Reshaping a nanobody's contacts with an OmpA family protein

The target is an OmpA family protein from an unclassified Mesorhizobium, and the sequence shown may be only one domain of it. OmpA-like domains are best known for binding the bacterial cell wall.

Target sequence: MVIHFGTGSSTILPKDREVLDQASRAFNEGKPQVMIVAGSADRAGTPAQNLLLSQRRATAVLKALLDRGLPVDRFQVLAKGETELAVPTEEGIAEPENRRVEITWR

The binder is a nanobody of 126 residues, numbered sequentially along the chain.

Starting binder sequence: QVQLVESGGGLVQAGGSLRLSCAASGNISSDQIFGWYRQTPGSQRELVATIKVVDGSFAGNTNYVDSVKGRFTISGDNAKNTVYLQMSSLKPEDTAVYYCNLLDFDDEDPNVANYWGQGTQVTVSS

Predicted structure:
């Protein structure tokens, strides 16, 4: 499950609420040991700015999931910055597919 | 920076009532999620109820685990920075240590501040 973001943004758009509801249903039905919320940024900023931005994105998604009544101690948050890109790019390149939060579980 | 103090636990007969309190002190921002969790020995801690604080006010979503719906009510008092869990129609299965949780969301710090109380014992006898 993936949520995409605008450049420099950590705002969850109304269209992405369906992804959050899907994640909540997956948690309640699958009862995973841990659900992982991993934030990412494209390479259009410095590595330090992108690490911070990826953390803001992951935290925004986590907050939205907890708002749905999911237990905080079942979550792990990762901030990837501009590492482990969905679409490999050179430094400085904006790529919408890399501006994301990925929700996975075990 | 933030301390949570639970109170109101104790021994009660099945069918009885208790009110738990969690007083928060320290520097907290305007957006939080308060929660009550419970744990029995040998088990993972279970979410019981949550309440959202928006712009410094208890005015938001509440959530309950299915097993307590209709019996437990989470509420808060803005003036006291205190969250309550009113427990009614208590069952022996409700016996646990109850923990208060505070998640504090700050626009300036992307890391979530996560605080836990020491816990208060609730024992429901049959």
């Amino acid at each position: 499950m993936v949520i995409h973001f605008g450049t420099g943004s950590s705002t969850i758009l109304p269209k992405d609420r369906e992804v959050l509801d899907q994640a909540s249903r997956a948690f309640n039905e699958g009862k995973p040991q841990v659900m992982i919320v991993a934030g990412s940024a494209d390479r259009a900023g410095t590595p330090a700015q992108n690490l911070l931005l990826s953390q803001r994105r992951a935290t925004a998604v986590l907050k939205a999931l907890l708002d749905r009544g999911l237990p905080v101690d079942r979550f792990q948050v990762l901030a990837k910055g501009e590492t482990e890109l969905a679409v490999p790019t050179e430094e400085g390149i904006a790529e919408p597919e890399n501006r994301r939060v990925e929700i996975t579980w075990r | 920076q933030v301390q949570l103090v639970e109170s109101g636990g104790g021994l009660v007969q099945a069918g009885g009532s208790l009110r738990l309190s969690c007083a928060a002190s320290g520097n907290i921002s305007s957006d939080q999620i308060f929660g009550w969790y419970r744990q029995t020995p040998g088990s993972q801690r279970e979410l019981v109820a949550t309440i959202k604080v928006v712009d410094g006010s208890f005015a938001g979503n509440t959530n309950y685990v299915d097993s307590v719906k209709g019996r437990f009510t989470i509420s808060g008092d803005n003036a006291k920075n205190t969250v309550y869990l009113q427990m009614s129609s208590l069952k022996p299965e409700d016996t646990a240590v109850y923990y208060c949780n505070l998640l504090d969301f700050d626009d300036e710090d992307p890391n979530v501040a996560n605080y836990w109380g020491q816990g208060t014992q609730v024992t429901v006898s049959s």

Every structure and every outcome described here is computed, not measured in a laboratory.

In its modelled pose, the starting nanobody sits against target helix residues from L52 to D67 and the loop from G69 to R74. CDR1 supplies D31, which forms a salt bridge with target K63, and I33, which packs against target L66. In CDR2, K52 pairs with target D67. CDR3 covers the most ground: L103 lies on target L66 and V72, F105 on T59 and K63, and P110 on L52, Q55 and R56. Framework residues complete the contact, with Y37 and L47 on target P71, R45 paired with target D73, and Q44, N63 and W116 close by. This design is the first parent, and each variant is compared with the parent of the moment.

The binder is first altered by T50V/N101L. In the parent, T50 in CDR2 has no steady contact with the target, and N101 in CDR3 only brushes target V72. The predicted grip on the target is thereby greatly loosened, and the parent stands. The model no longer settles on a pose, so there are no new contacts to read, and the old ones are too slight to explain the loss.

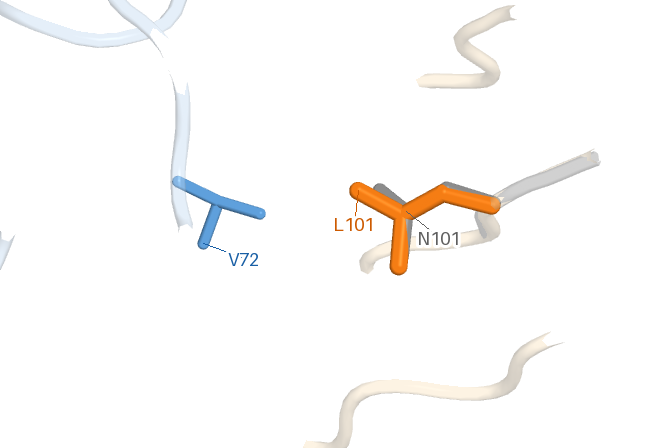
Close-up of N101L beside target V72, with the old side chain gray, the new one orange and the target's residue blue. Throughout, dashed lines are the polar contacts of just the one model drawn; the text follows the consensus of the predictions, so the two can differ.

The next variant is V53T/L103V/P110G. V53 has no steady contact, L103 packs on target L66 and V72, and P110 packs on L52, Q55 and R56 while its backbone hydrogen-bonds to T59. Given these substitutions, the model expects improved binding, and all three carry forward into a new parent. V103 keeps both of its partners. G110 loses the side-chain packing, but its backbone now bonds to target Q55 as well as T59. D107 gains a salt bridge with target K63, V112 reaches L62 and N114 reaches V72, while K52 loses its salt bridge with D67. Glycine's small size may let the loop settle closer, though the three substitutions are not separated.

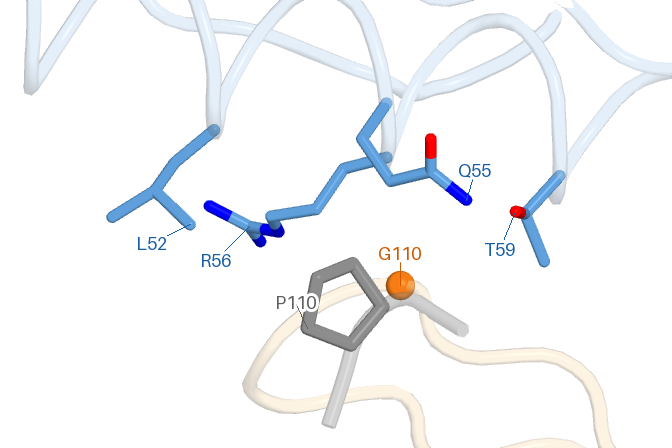
Close-up of P110G near target L52, Q55, R56 and T59.

D31S/N111K/V112E follows. D31 pairs with target K63, N111 grazes Q55, and V112 packs on T59 and L62. Per the model, binding relative to the parent moves downward, and the parent is kept. S31 holds K63 by a hydrogen bond only, K111 packs on Q55, and E112 bonds to T59 while still touching L62. K52 recovers its salt bridge with D67, but D107 loses the one with K63. A likely cost is the charged glutamate set against nonpolar L62.

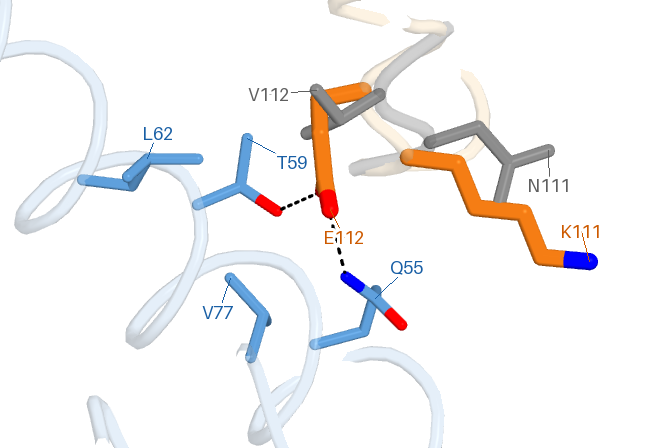
Close-up of V112E and N111K near target Q55, T59 and L62.

Consider K52Y/D109Y. In the parent, K52 only grazes target D67, and D109 skims L52, Q55 and R56. This variant is expected to weaken the complex with the target severely, so the parent remains. No dependable pose emerges, and such light contacts do not account for so large a predicted loss.

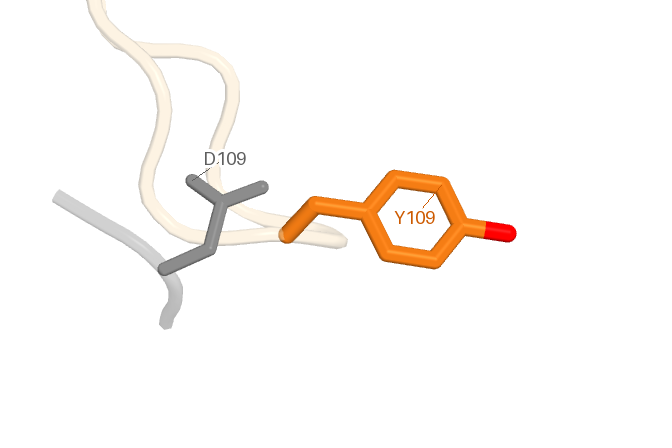
Close-up of D109Y, with no target residue close enough to be drawn.

The binder is now altered by D31E/N101H/F105L. D31 pairs with target K63, N101 brushes V72, and F105 packs on T59 and K63. The predicted grip is thereby much loosened, and the parent stays. E31 keeps the salt bridge, H101 packs on V72, and L105 still touches T59 and K63. Elsewhere, V112 leaves T59 and N114 leaves V72. Leucine's lack of an aromatic ring may contribute, but the contacts alone hardly explain the size of the drop.

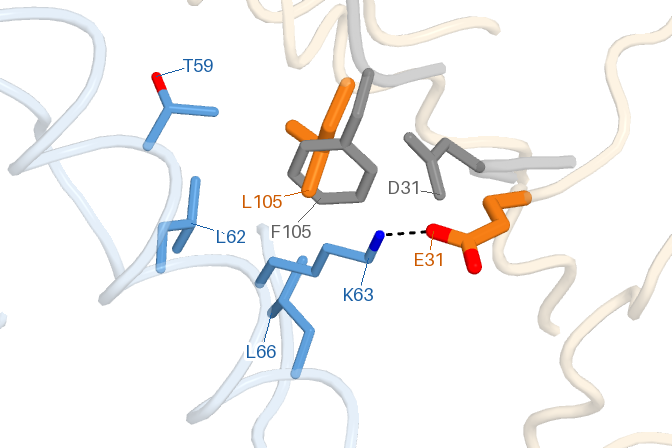
Close-up of F105L and D31E near target T59, L62, K63 and L66.

In F34Y/K52R/A113Y, neither F34 nor A113 has a steady contact with the target, and K52 only grazes D67. Given these substitutions, the model expects binding that is essentially unaltered, and the parent is retained. Y34 and Y113 remain without steady contacts. R52 forms a salt bridge with target D67 but also lies against K63, which carries the same charge. Attraction to one and repulsion from the other may roughly cancel.

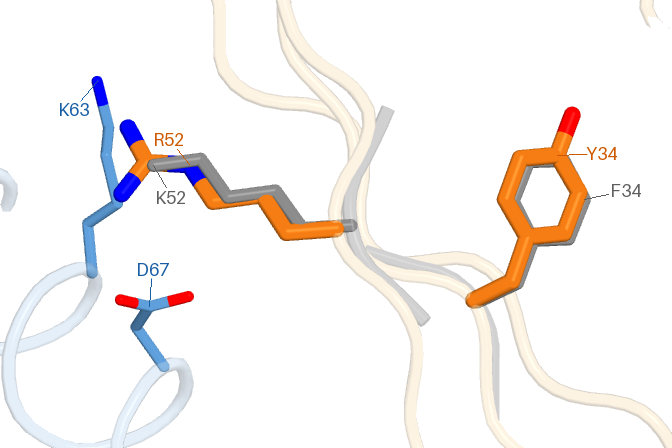
Close-up of K52R and F34Y near target K63 and D67.

D31R/I33L/K52P changes three residues at the CDR1 and CDR2 edge: D31 pairs with target K63, I33 packs on L66, and K52 grazes D67. Per the model, binding moves sharply downward from the parent, which stands. The binder adopts a different pose, in which R31 pairs with D67 and packs on L66, L33 moves to V77, and P52 touches V72 and D73. R31 also brings positive charge close to K63, where the parent has a negative one, a plausible source of strain.

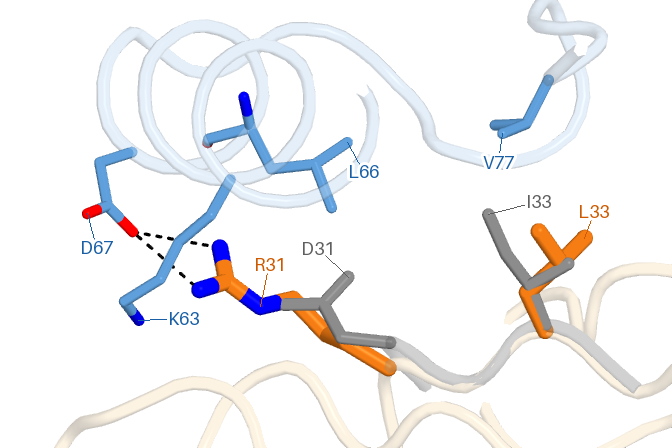
Close-up of D31R and I33L near target K63, L66, D67 and V77.

With I33Y/G110N/N111T, the residues replaced are I33, packed on target L66; G110, whose backbone bonds to Q55 and T59; and N111, which barely meets Q55. The variant is expected to weaken the complex with the target, and the parent is kept. Y33 gains hydrogen bonds to D67 and to the backbone of K63, and N110 packs on R56. However, N110 loses the bond to T59, L47 leaves G69, and both N114 and W116 leave V72. The larger side chains may push neighboring contacts out of place.

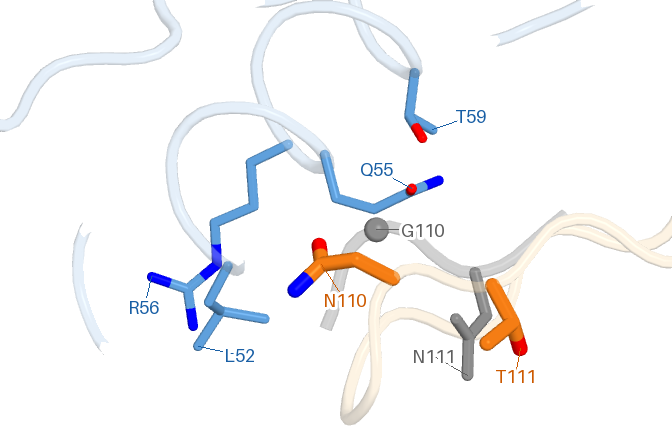
Close-up of G110N and N111T near target L52, Q55, R56 and T59.

The binder is altered next by V103Y/F105L/N111T. V103 packs on target L66 and V72, F105 on T59 and K63, and N111 only grazes Q55. The predicted grip is thereby greatly loosened, leaving the parent in place. Y103 adds L62 to its partners, L105 keeps its own, and T111 still grazes Q55, but V112 leaves L62 and N114 leaves V72. Tyrosine's bulk at 103 may crowd these neighbors.

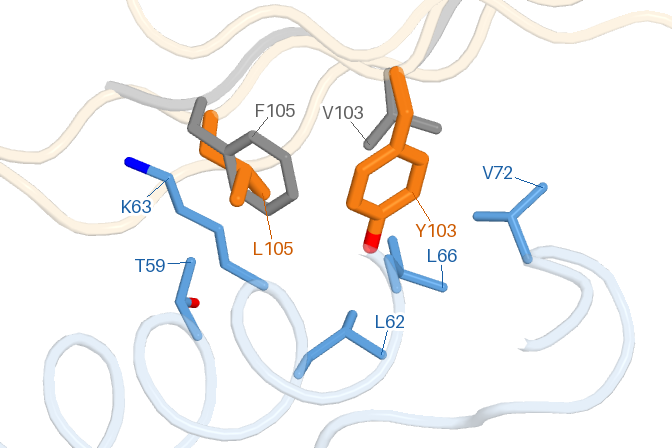
Close-up of V103Y and F105L near target T59, L62, K63, L66 and V72.

D107L/D109N replaces two acidic CDR3 residues. D107 has a salt bridge with target K63, and D109 skims L52, Q55 and R56. Given these substitutions, the model expects improved binding, and both carry forward into a new parent. L107 packs on T59 and K63, while N109 still skims L52 and R56. F105 now also reaches L62 and L66, and the backbone of E108 bonds to R56. In exchange, D31 loses its salt bridge with K63. Leucine probably suits the nonpolar contacts here, although N109 may share the effect.

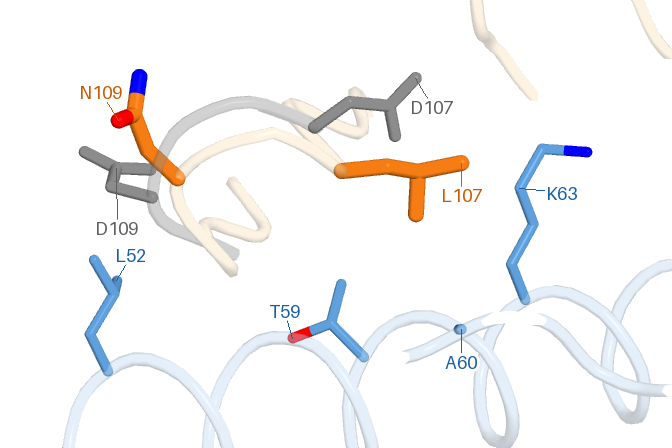
Close-up of D107L and D109N near target L52, T59, A60 and K63.

In I33T/N109S/N114E, I33 packs on target L66 and D67, N109 skims L52 and R56, and N114 packs on V72. Per the model, binding moves far downward relative to the parent, which remains. No reliable pose is found. Threonine is smaller and more polar than isoleucine, so it probably suits nonpolar L66 less well.

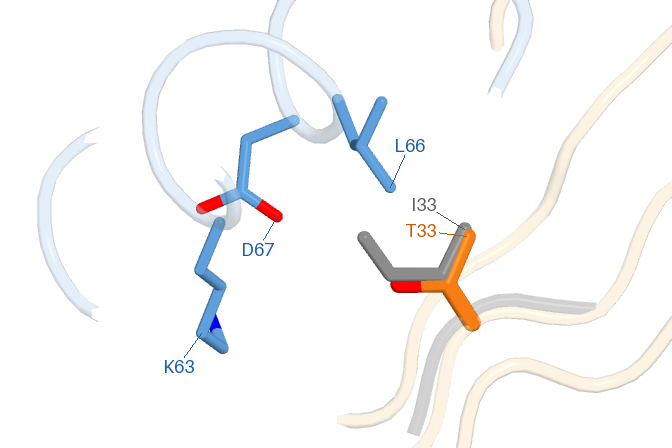
Close-up of I33T near target K63, L66 and D67.

K52R/G110H/N114M follows. K52 sits near target K63, a like charge; the backbone of G110 bonds to T59; and N114 packs on V72. The variant is expected to weaken the complex with the target, and the parent stands. R52 pairs with D67, M114 keeps V72, and H110 packs on L52 and R56 with new bonds to Q55 and R56. Yet F105 leaves L62 and L107 leaves K63. Histidine's bulk may cost more nearby than it gains.

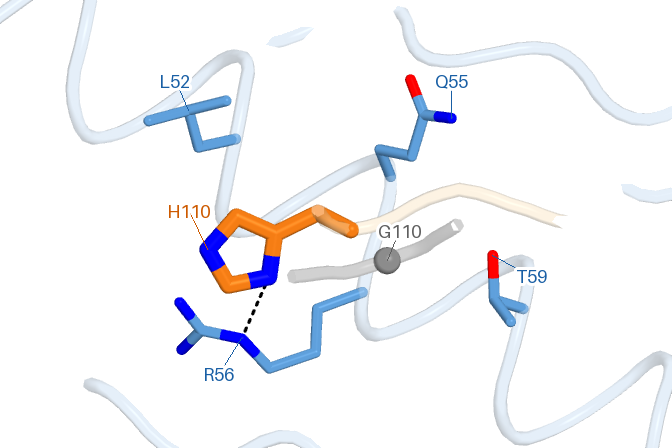
Close-up of G110H near target L52, Q55, R56 and T59.

The binder is altered by L107D/G110A. L107 packs on target T59 and K63, and the backbone of G110 bonds to T59. The predicted grip is thereby loosened, and the parent is retained. D107 keeps only a backbone bond to R56, while A110 packs on Q55 and R56. D31 regains its salt bridge with K63, but F105 leaves L62 and L66. The loss of nonpolar contact at 107 is a likely factor.

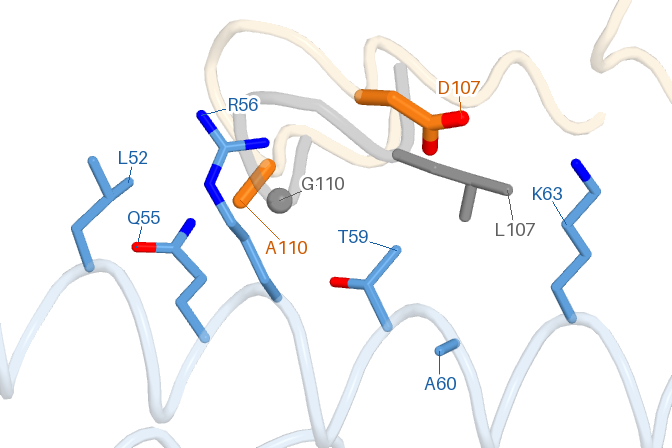
Close-up of G110A and L107D near target Q55, R56, T59 and K63.

In D31M/N101D, D31 packs on target K63 and N101 brushes V72. Given these substitutions, the model expects severely diminished binding, so the parent remains. It finds no dependable pose, and the parent's contacts do not show why.

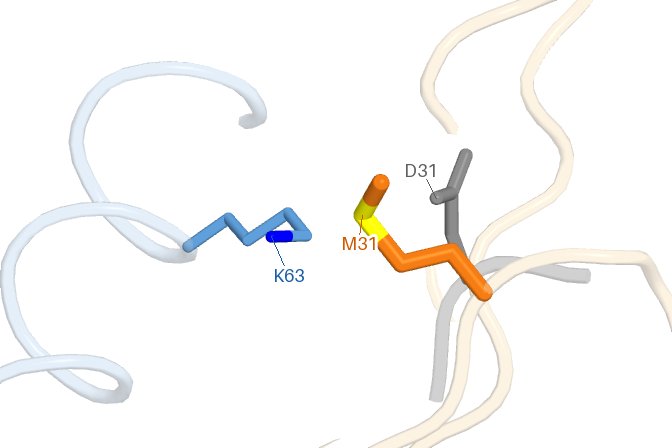
Close-up of D31M near target K63.

I33V/T50I/F105P touches three loops. I33 packs on target L66 and D67, T50 grazes G69, and F105 packs on T59, L62, K63 and L66. Per the model, binding moves far downward, and the parent is kept. Again no pose can be trusted. Proline cannot replace the broad aromatic surface of F105, which may matter most, though the variant does not isolate it.

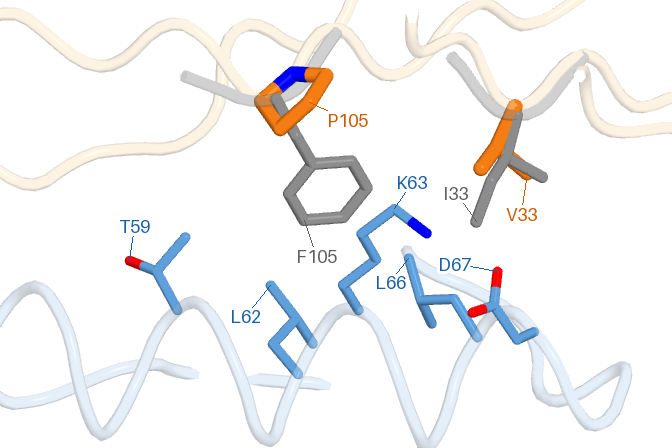
Close-up of F105P and I33V near target T59, L62, K63, L66 and D67.

D31N/L107I changes D31, which packs on target K63, and L107, which packs on T59 and K63. The variant is expected to leave the complex with the target about as it was, and the parent stands. N31 still packs on K63, while I107 shifts to A60. Asparagine is close to aspartate in size, which may be why the missing charge costs little here.

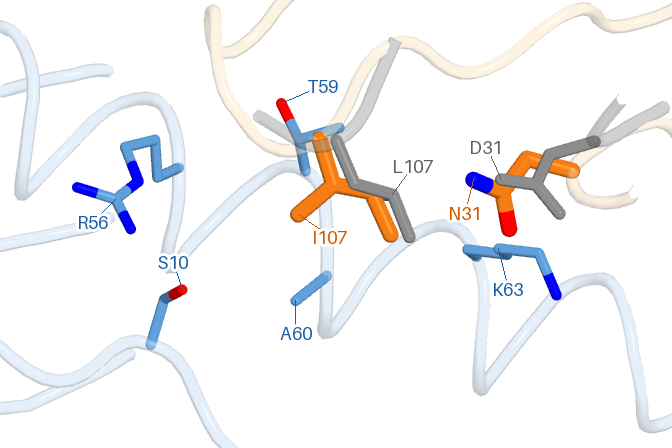
Close-up of L107I and D31N near target T59, A60 and K63.

The binder is altered by I33F/N109R/G110N. I33 packs on target L66 and D67, N109 skims L52 and R56, and the backbone of G110 bonds to T59. The predicted grip is thereby loosened, and the parent stays. F33 adds K63, and N110 bonds to L52 and Q55, but R109 has no steady contact, L47 leaves G69 and L107 leaves T59. Arginine's positive charge may be unwelcome near target R56.

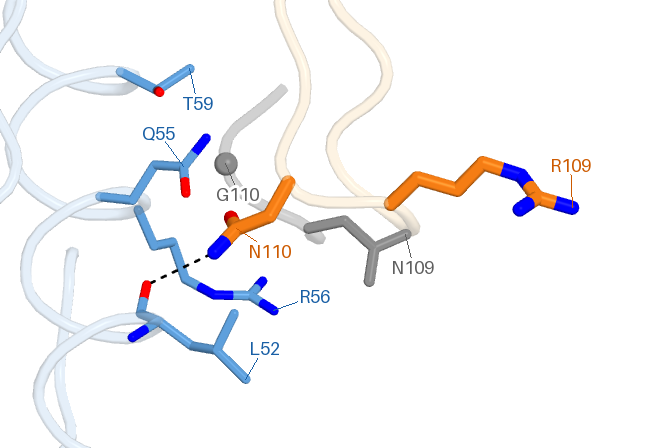
Close-up of G110N and N109R near target L52, Q55, R56 and T59.

In F105L/E108L/N111S, F105 packs on target T59, L62, K63 and L66, the backbone of E108 bonds to R56, and N111 grazes T59. Given these substitutions, the model expects diminished binding, and the parent is retained. L108 keeps the backbone bond and S111 still grazes T59, but L105 touches only K63, and W116 leaves V72. The smaller, non-aromatic side chain at 105 is the likeliest weakness.

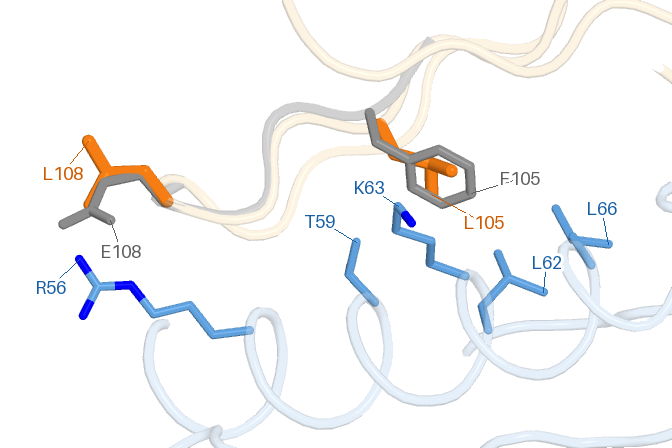
Close-up of F105L and E108L near target R56, T59, L62, K63 and L66.

F105M/L107F replaces F105, with its four target partners, and L107, which packs on T59 and K63. Per the model, binding moves far downward relative to the parent, which stands. M105 keeps L62 and K63 but loses T59 and L66. F107 adds A60, yet W116 leaves V72. An aromatic ring at 107 apparently does not make up for the one missing at 105.

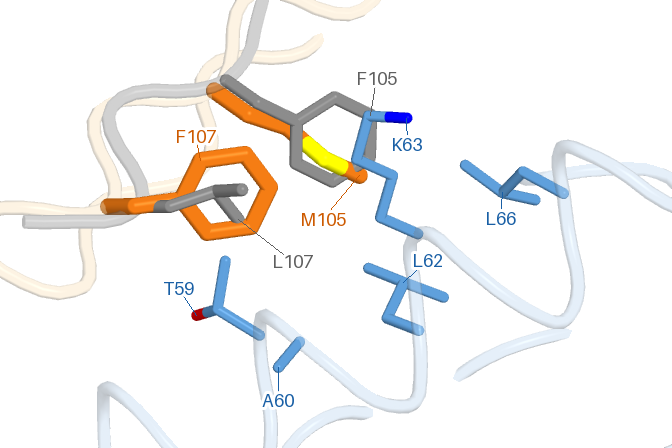
Close-up of F105M and L107F near target T59, A60, L62, K63 and L66.

The best design overall is therefore the parent carrying V53T, L103V, D107L, D109N and P110G, with a large predicted improvement over the starting binder.

Final binder sequence: QVQLVESGGGLVQAGGSLRLSCAASGNISSDQIFGWYRQTPGSQRELVATIKTVDGSFAGNTNYVDSVKGRFTISGDNAKNTVYLQMSSLKPEDTAVYYCNLVDFDLENGNVANYWGQGTQVTVSS

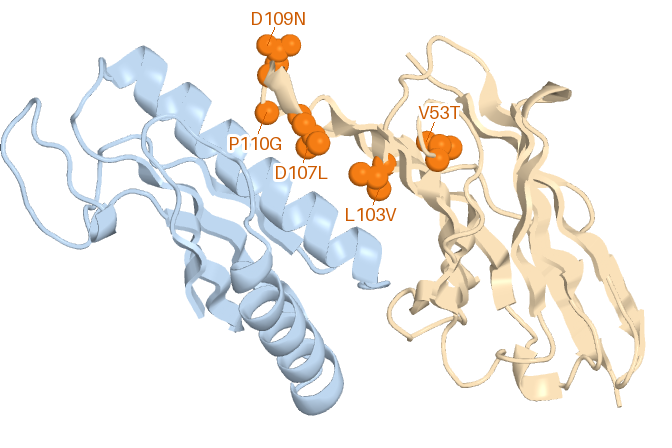
The whole final complex, with the target pale blue, the binder pale orange and the side chains that differ from the start shown as orange spheres.

What the predictions favor is a largely nonpolar CDR3 laid along the target's helix residues. F105 is the clearest case: leucine, methionine and proline all accompany predicted losses, so a large aromatic side chain looks best against T59, L62, K63 and L66. Position 107 favors leucine, with isoleucine tolerated, and 103 favors compact valine against L66 and V72. At 110, glycine outranks every variant carrying alanine, asparagine or histidine, even when these add contacts. At 33, isoleucine against L66 is never bettered. Near K63, residue 31 can be aspartate or, in the final setting, asparagine, while arginine is best avoided. K52 tolerates arginine in one variant, but tyrosine and proline accompany large losses. Glutamate at 112 or 114, beside nonpolar target residues, is also a poor prospect. Framework residues Y37, Q44, L47, N63 and W116 support the pose but are never varied, so their importance is untested. Most of these lessons come from combined substitutions and remain provisional.